A minibinder against an HxlR family regulator

The surface this binder covered, on a DNA-binding HxlR family transcriptional regulator from Actinomycetota, combined helices bearing charged side chains and a phenylalanine with two strands and their connecting loop. The 63-residue minibinder lay against it with three strands and a loop. All structures and binding effects here were computed, not measured.

Target sequence: MTHATGPGSYTGYCPQVQFAAELIGRRWTAAIIGVLTDLGHARFKDIRCRVPGLSDRLLADRLEELEGIGVVAQCPDAIGYSITEKGRELGPILCQLAAWSDRWSTELGDRPGRRAS

Starting binder: NPNLERRRLRQYIEKNGKALDVLIQIAYDKETKKFDVETAGLDDDIPEDIELTEEEYKALLAQ

Predicted structure:
Amino acid sequence: MTHATGPGSYTGYCPQVQFAAELIGRRWTAAIIGVLTDLGHARFKDIRCRVPGLSDRLLADRLEELEGIGVVAQCPDAIGYSITEKGRELGPILCQLAAWSDRWSTELGDRPGRRAS
Amino acid sequence: NPNLERRRLRQYIEKNGKALDVLIQIAYDKETKKFDVETAGLDDDIPEDIELTEEEYKALLAQ
């Protein structure tokens, strides 16, 4: 059920869904969350090496944004970044998006560089 | 860990006549007296790794 407490009580618009969609839809955000979910924690360079094409400037900017909303945090006992509990909850959601994209892959044509699975 | 001091900074440094934008992450363990550091150049065309001396890292921690 959507949270329809916003501007229209009978619309399909849900501000919470819109916020989440715009968050995970920013360039490279899903990739960074996926890498950190996979590793648990990682140094800056480890994340960069796992996401080809991601510039260091954009990675730094994206990590700062994700820290600001609590999806990512600095590792408490080391240099680097770790996924938070809030961030880990996005993992299954991203898996569902990937599954949807894979099911429609030939029709979509521009899907991310999925490898054999 | 009360013995671990950490600092993360984005700042410009000068190297070979160029101003370089860098992200510096430092951890210092007061008990073991060991530094761990990671420096990343944020300009897309930086040709080599950026290195800071131990004195420079200590100065950054003192800020």
């Amino acid at each position: 059920m959507t949270h329809a407490t916003g501007p229209g009580s009978y619309t399909g618009y849900c501000p919470q869904v819109q916020f989440a969609a715009e968050l995970i839809g920013r360039r490279w955000t899903a990739a960074i969350i996926g890498v950190l979910t996979d590793l648990g924690h990682a140094r800056f360079k480890d994340i960069r090496c796992r996401v080809p094409g991601l510039s260091d400037r954009l990675l730094a900017d994206r990590l700062e944004e994700l820290e600001g909303i609590g999806v990512v945090a600095q590792c408490p006992d080391a240099i680097g970044y770790s996924i938070t509990e809030k961030g880990r909850e996005l993992g299954p959601i991203l898996c569902q998006l990937a599954a949807w994209s894979d099911r429609w892959s030939t029709e979509l044509g521009d899907r991310p560089g999925r490898r054999a699975s | 860990n009360p013995n671990l001091e950490r600092r993360r900074l984005r700042q410009y440094i000068e190297k070979n006549g160029k101003a370089l934008d860098v992200l510096i992450q430092i951890a210092y363990d007061k008990e073991t007296k060991k530094f761990d550091v990671e420096t990343a150049g944020l300009d897309d065309d930086i040709p080599e790794d950026i290195e800071l001396t131990e004195e420079e890292y200590k100065a950054l921690l003192a800020q």

Each round mutated the reference, the best design up to that point.

Round 1. Binder Leu23 went to His, Leu42 to Phe and Asp43 to Glu. Leu23 had touched target Phe44, Leu42 had rested on Asp56, Arg57 and Ala60, and Asp43 had formed a salt bridge with Arg57. Against the reference, the trio sharply lowered predicted affinity and was dropped. No reliable pose emerged to show which mutation mattered.

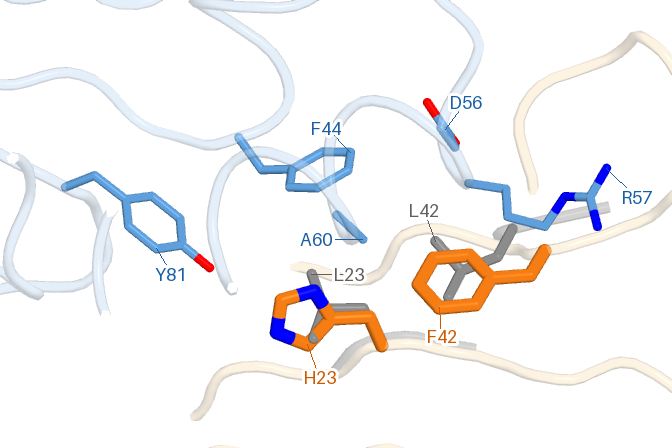
Leu42 to Phe and Leu23 to His, with old side chains gray, new ones orange and target residues, including Phe44 and Arg57, blue. Each close-up shows one of several predicted models, with close polar atoms joined by dashes; only those that persist from model to model count as bonds in the text.

Round 2. Binder Asp21 became Gly, Asp36 Tyr and Glu38 Ser. The aspartates had paired with target Arg57 and Arg43 respectively, while Glu38 had hydrogen-bonded to the backbone of Phe44 and Lys45. These changes greatly decreased modelled affinity and were discarded. The binder could not be placed with confidence, plausibly because three acids facing a basic patch were gone.

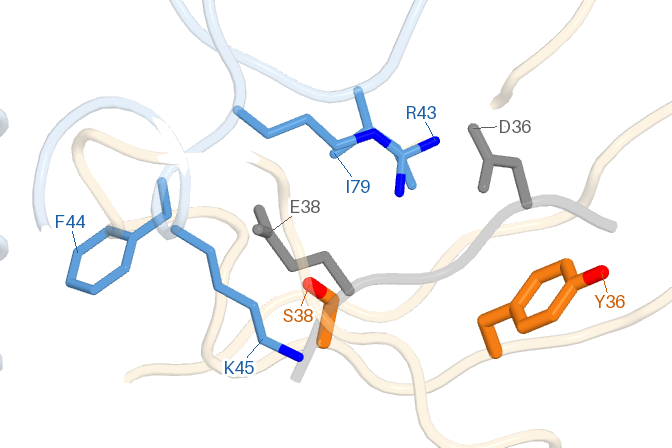
Glu38 to Ser and Asp36 to Tyr, overlaid on the earlier pose, near target Arg43, Phe44 and Lys45.

Round 3. Binder Arg8 went to Ser, Arg10 to Tyr and Gln25 to Met. Arg8 had paired with target Glu67, Arg10 with Asp61 and Glu64, and Gln25 had hydrogen-bonded to Tyr81. The mutations compromised predicted affinity and were not kept. The pose was uncertain, though lost charge pairing is a possible cause.

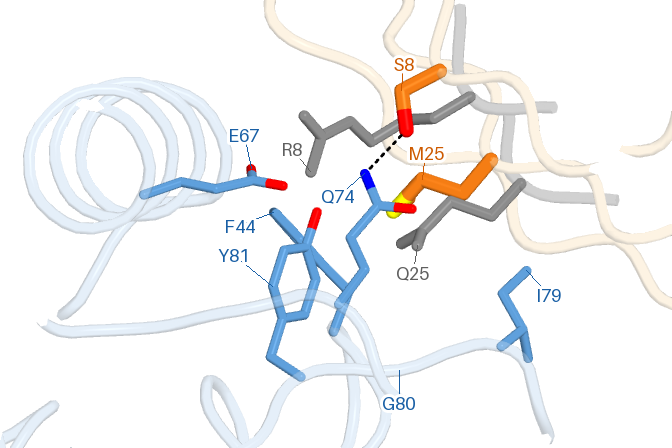
Gln25 to Met and Arg8 to Ser near target Glu67, Gln74 and Tyr81.

Round 4. Asp43 to Leu replaced the binder loop acid that paired with target Arg57. Adding it was predicted to weaken binding, so Asp stayed. Leucine found no lasting contact, and binder Asp21 also lost its bridge to Arg57, suggesting that Asp43 helped hold that arginine in place.

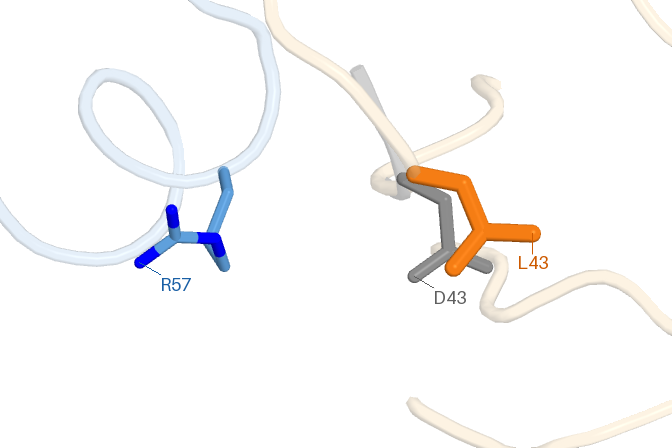
Asp43 to Leu beside target Arg57.

Round 5. Gln25 to Asp shortened a residue on the binder's second strand that had touched target Ile79 and hydrogen-bonded to Tyr81. It helped computed binding and entered the reference. Asp25 still touched Ile79 but bonded to the Gly80 backbone, while binder Arg8 gained hydrogen bonds to Gly80 and Tyr81. The smaller, negative side chain may have made room for Arg8 and oriented it.

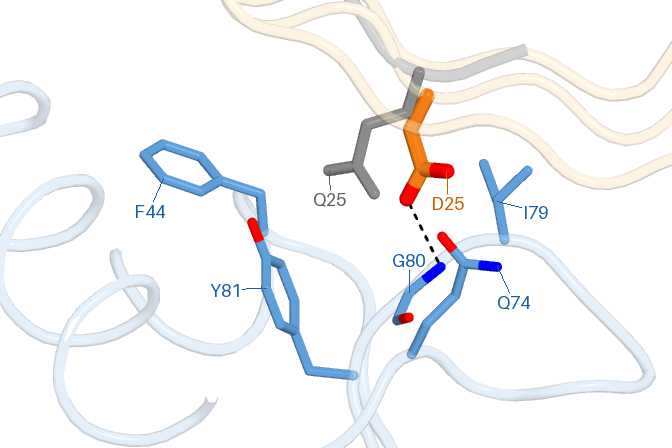
Gln25 to Asp near target Ile79, Gly80 and Tyr81.

Round 6. Binder Leu4 went to Ile, Asp21 to Glu and Ile46 to Thr. Leu4 had touched target Asp77, Asp21 had paired with Arg57, and Ile46 had no stable partner. Relative to the reference, the set raised predicted affinity, and all three were kept. Their partners stayed the same, while binder Arg6 gained contact with target Pro76, and binder Ala27 with Ala78. The binder may have settled better against that loop, but no single mutation could be credited.

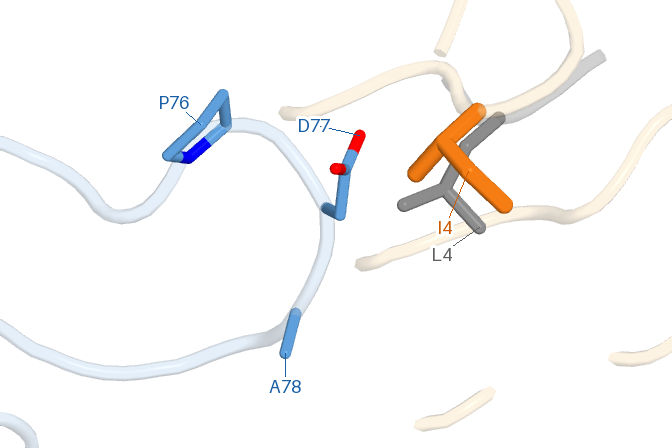
Leu4 to Ile near target Pro76, Asp77 and Ala78.

Round 7. Asn1 to Pro altered the binder's first residue, which had made a backbone hydrogen bond with target Asp77. The change left modelled affinity about the same and was not adopted. Proline lay against Pro76 and Asp77, apparently an even trade for the bond.

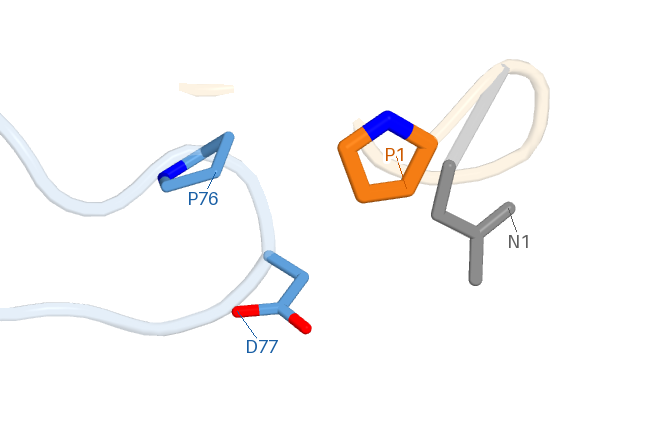
Asn1 to Pro beside target Pro76 and Asp77.

Round 8. Binder Arg7 became Leu, Asp36 Tyr and Asp43 Glu. Arg7 had no persistent contact, whereas Asp36 had paired with target Arg43, and Asp43 with Arg57. The mutations severely compromised predicted affinity and were dropped. There was no dependable pose, but tyrosine cannot form a salt bridge, which may have contributed here and in round 2.

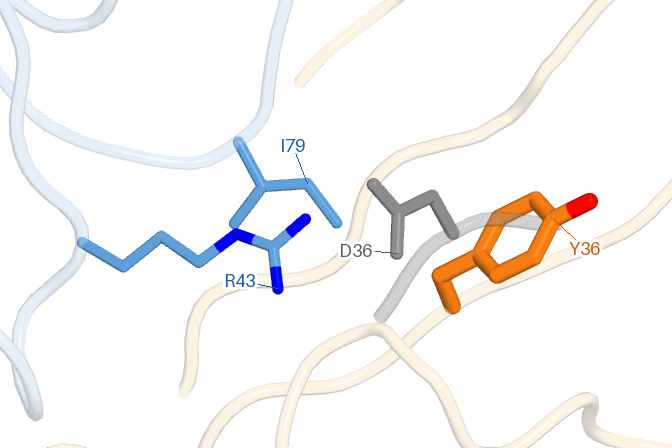
Asp36 to Tyr near target Arg43 and Ile79.

Round 9. Glu31 to Lys reversed the charge of a binder loop residue with no regular target contact. Binding was expected to be essentially no different, and the reference stood. Lysine found no partner either, probably being too far from the target.

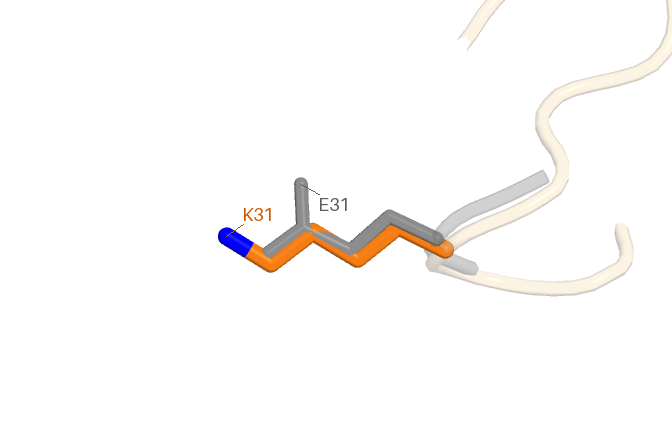
Glu31 to Lys, with no target residue near enough to draw.

Round 10. Binder Leu23 went to Phe, Ala27 to Tyr and Ala40 to Gln. Leu23 and Ala40 had touched target Phe44, and Ala27 had touched Ala78. The set neither clearly helped nor hurt computed binding and was left out. Phe23 additionally reached target Ala60, Leu63 and Glu64, Tyr27 spanned Asp77 through Ile79, and Gln40 hydrogen-bonded to Asp56. However, binder Asn1 and Ile4 let go of Asp77, perhaps cancelling those gains.

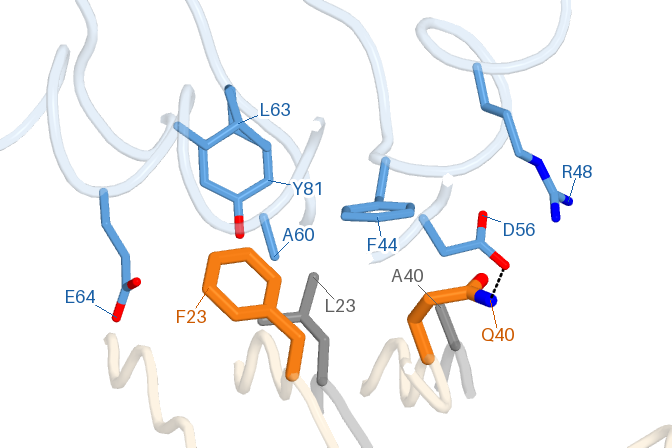
Leu23 to Phe and Ala40 to Gln near target Phe44, Asp56 and Leu63.

Round 11. Binder Arg6 became Tyr, Leu23 Lys and Val37 Gln. Arg6 had bonded to the backbone of target Cys75 and Ala78, Leu23 had rested on Phe44, and Val37 had grazed Arg43 and Ile79. Compared with the reference, predicted affinity fell steeply, and the set was discarded. No clear pose resulted, though placing a charge against the nonpolar Phe44 could have been costly.

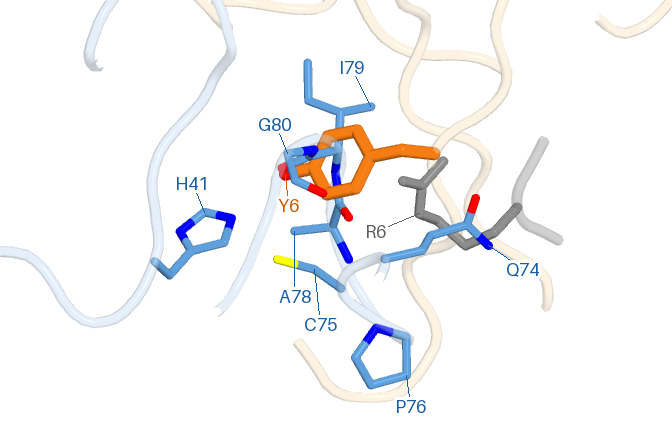
Arg6 to Tyr, overlaid on the earlier pose, near target Gln74, Cys75 and Ala78.

Round 12. Binder Arg10 went to Lys, Glu21 to Tyr and Glu38 to Pro. Arg10 had paired with target Asp61 and Glu64, Glu21 with Arg57, and Glu38 had held the backbone of Phe44 and Lys45. These changes greatly decreased modelled affinity and were rejected. The pose was unresolved. Proline tends to disrupt strands, but either of the other mutations could also have mattered.

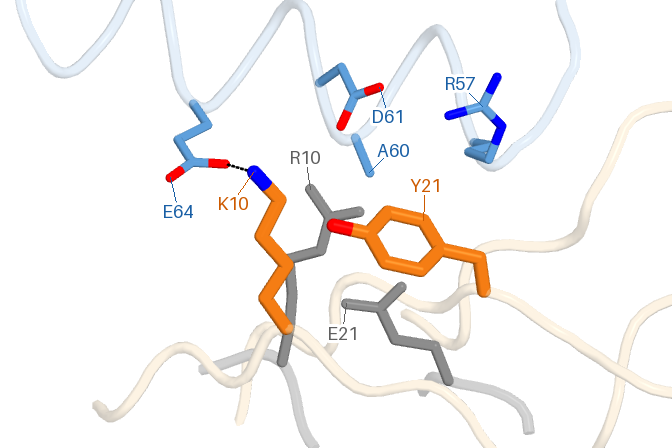
Arg10 to Lys and Glu21 to Tyr near target Arg57, Asp61 and Glu64.

Round 13. Binder Asn1 to Pro returned alongside Asn16 to Asp and Leu20 to Trp. Only Asn1 had consistently touched the target, at Asp77. The mutations boosted predicted affinity and all joined the reference. Pro1 again met target Pro76 and Asp77, Asp16 and Trp20 made no lasting contact, and binder Arg10 gained a hydrogen bond to the backbone of target Ala60. Since Pro1 alone had been neutral, one or both companions probably contributed indirectly, though the contacts do not show how.

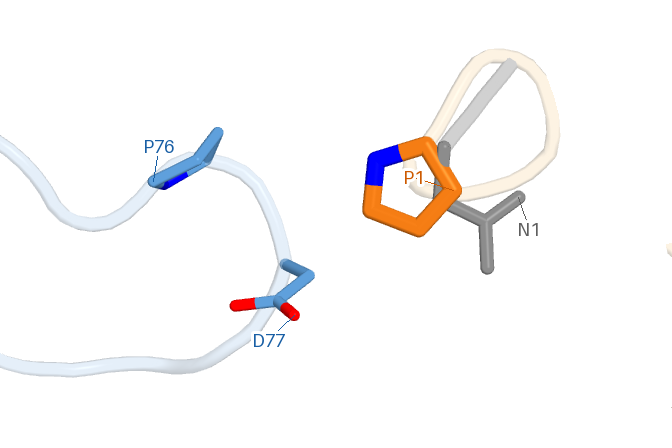
Asn1 to Pro next to target Pro76 and Asp77.

Round 14. Binder Pro1 became Ala, Arg8 Met and Ala27 Val. Pro1 and Ala27 had touched the target loop, while Arg8 had bonded to Glu67, Gly80 and Tyr81. Adding these was predicted to make little difference, so the reference stayed. Ala1 made a backbone bond with target Asp77, Met8 lay against Gln74 and Tyr81, and Val27 covered Asp77 through Ile79. The wider packing may have offset Arg8's lost polar bonds.

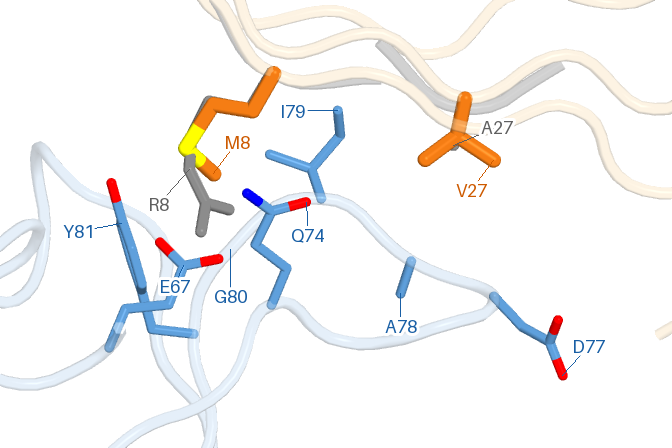
Arg8 to Met and Ala27 to Val near target Glu67, Ile79 and Tyr81.

Round 15. Binder Arg10 went to Leu, Asp25 back to Gln and Leu42 to Val. Arg10 had engaged target Ala60, Asp61 and Glu64, Asp25 had bonded to Gly80, and Leu42 had covered Asp56, Arg57 and Ala60. The combination badly hurt computed binding and was dropped. No trustworthy pose remained. Removing Arg10's charge and undoing round 5 were both plausible causes.

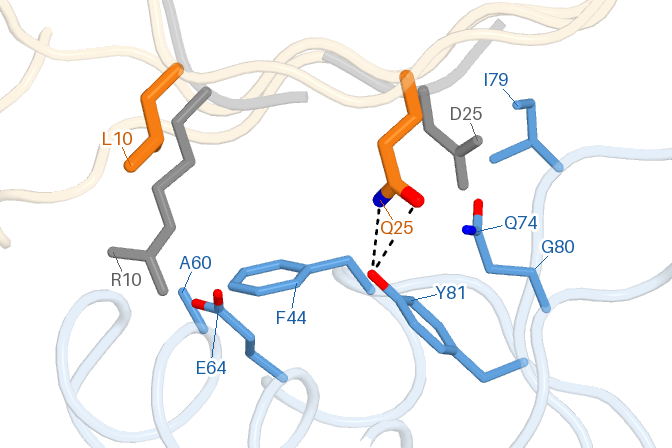
Asp25 to Gln and Arg10 to Leu near target Ala60, Glu64 and Gly80.

Round 16. Binder Arg6 became Tyr, Glu38 Tyr and Leu42 Ile. Arg6 had bonded to the target backbone at Cys75 and Ala78, and Glu38 at Phe44 and Lys45, while Leu42 had lain on the helix around Arg57. Against the reference, predicted affinity was far lower, and the set was rejected. Ile42 still touched that helix, but the tyrosines lost the bonds to Cys75 and Phe44, and binder Asp25 lost its bond to Gly80. Aromatic packing seemed a poor substitute for those hydrogen bonds.

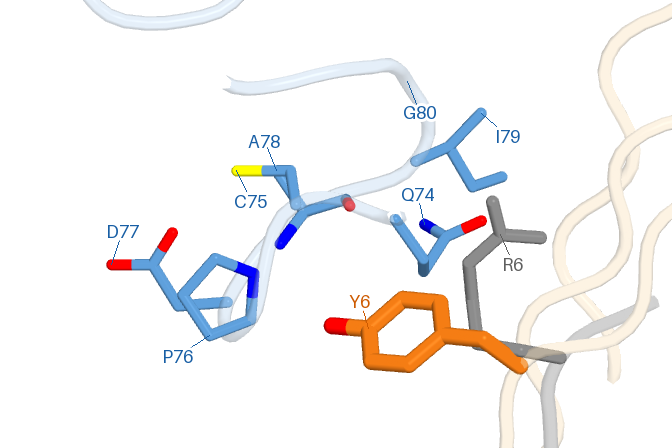
Arg6 to Tyr near target Gln74, Cys75, Ala78 and Ile79.

Round 17. Leu42 to Phe enlarged the binder residue resting on target Asp56, Arg57 and Ala60. The change decreased modelled affinity and was not kept. Phenylalanine touched the same residues, so the contacts do not explain the loss, though its rigid ring may have fitted less well.

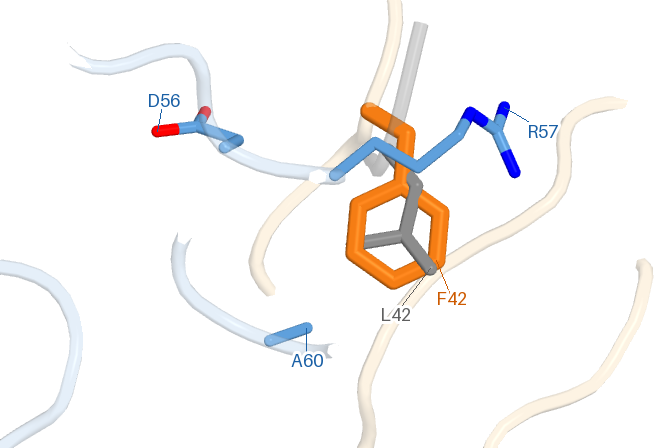
Leu42 to Phe against target Asp56, Arg57 and Ala60.

The best design was that of round 13, predicted to bind far better than the start, with a confidently modelled interface. It carried Asn1 to Pro, Leu4 to Ile, Asn16 to Asp, Leu20 to Trp, Asp21 to Glu, Gln25 to Asp and Ile46 to Thr.

Final binder: PPNIERRRLRQYIEKDGKAWEVLIDIAYDKETKKFDVETAGLDDDTPEDIELTEEEYKALLAQ

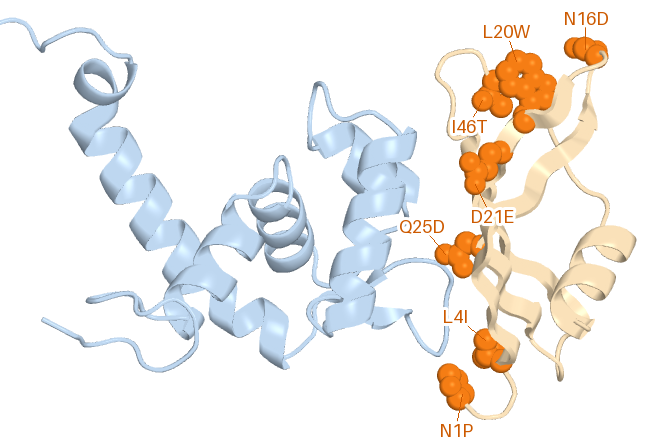
The final complex, with the target pale blue, the binder pale orange and side chains that differ from the start as orange spheres.

The predictions favored a binder that matched this target's charges and hydrogen-bonded to its backbone. That meant acids at binder positions 21 and 43 for target Arg57, Asp36 for target Arg43, and Arg10 for target Asp61 and Glu64. Binder Arg6 and Asp25 held the backbone of the target loop, and Glu38 held that of Phe44 and Lys45. Nonpolar binder Leu23 suited target Phe44, and Leu42 suited the helix around Ala60. Single mutations supported Asp25, Leu42 and Asp43, while the other preferences were inferred from contacts and combined changes.

Binder positions 1 and 31 tolerated substitution, as did 8, 23, 27 and 40 in particular combinations, although extra bulk brought no clear predicted gain. The predictions argued against stripping the acids that faced the target's arginines, putting phenylalanine at position 42, or trading the backbone-binding side chains for aromatic rings.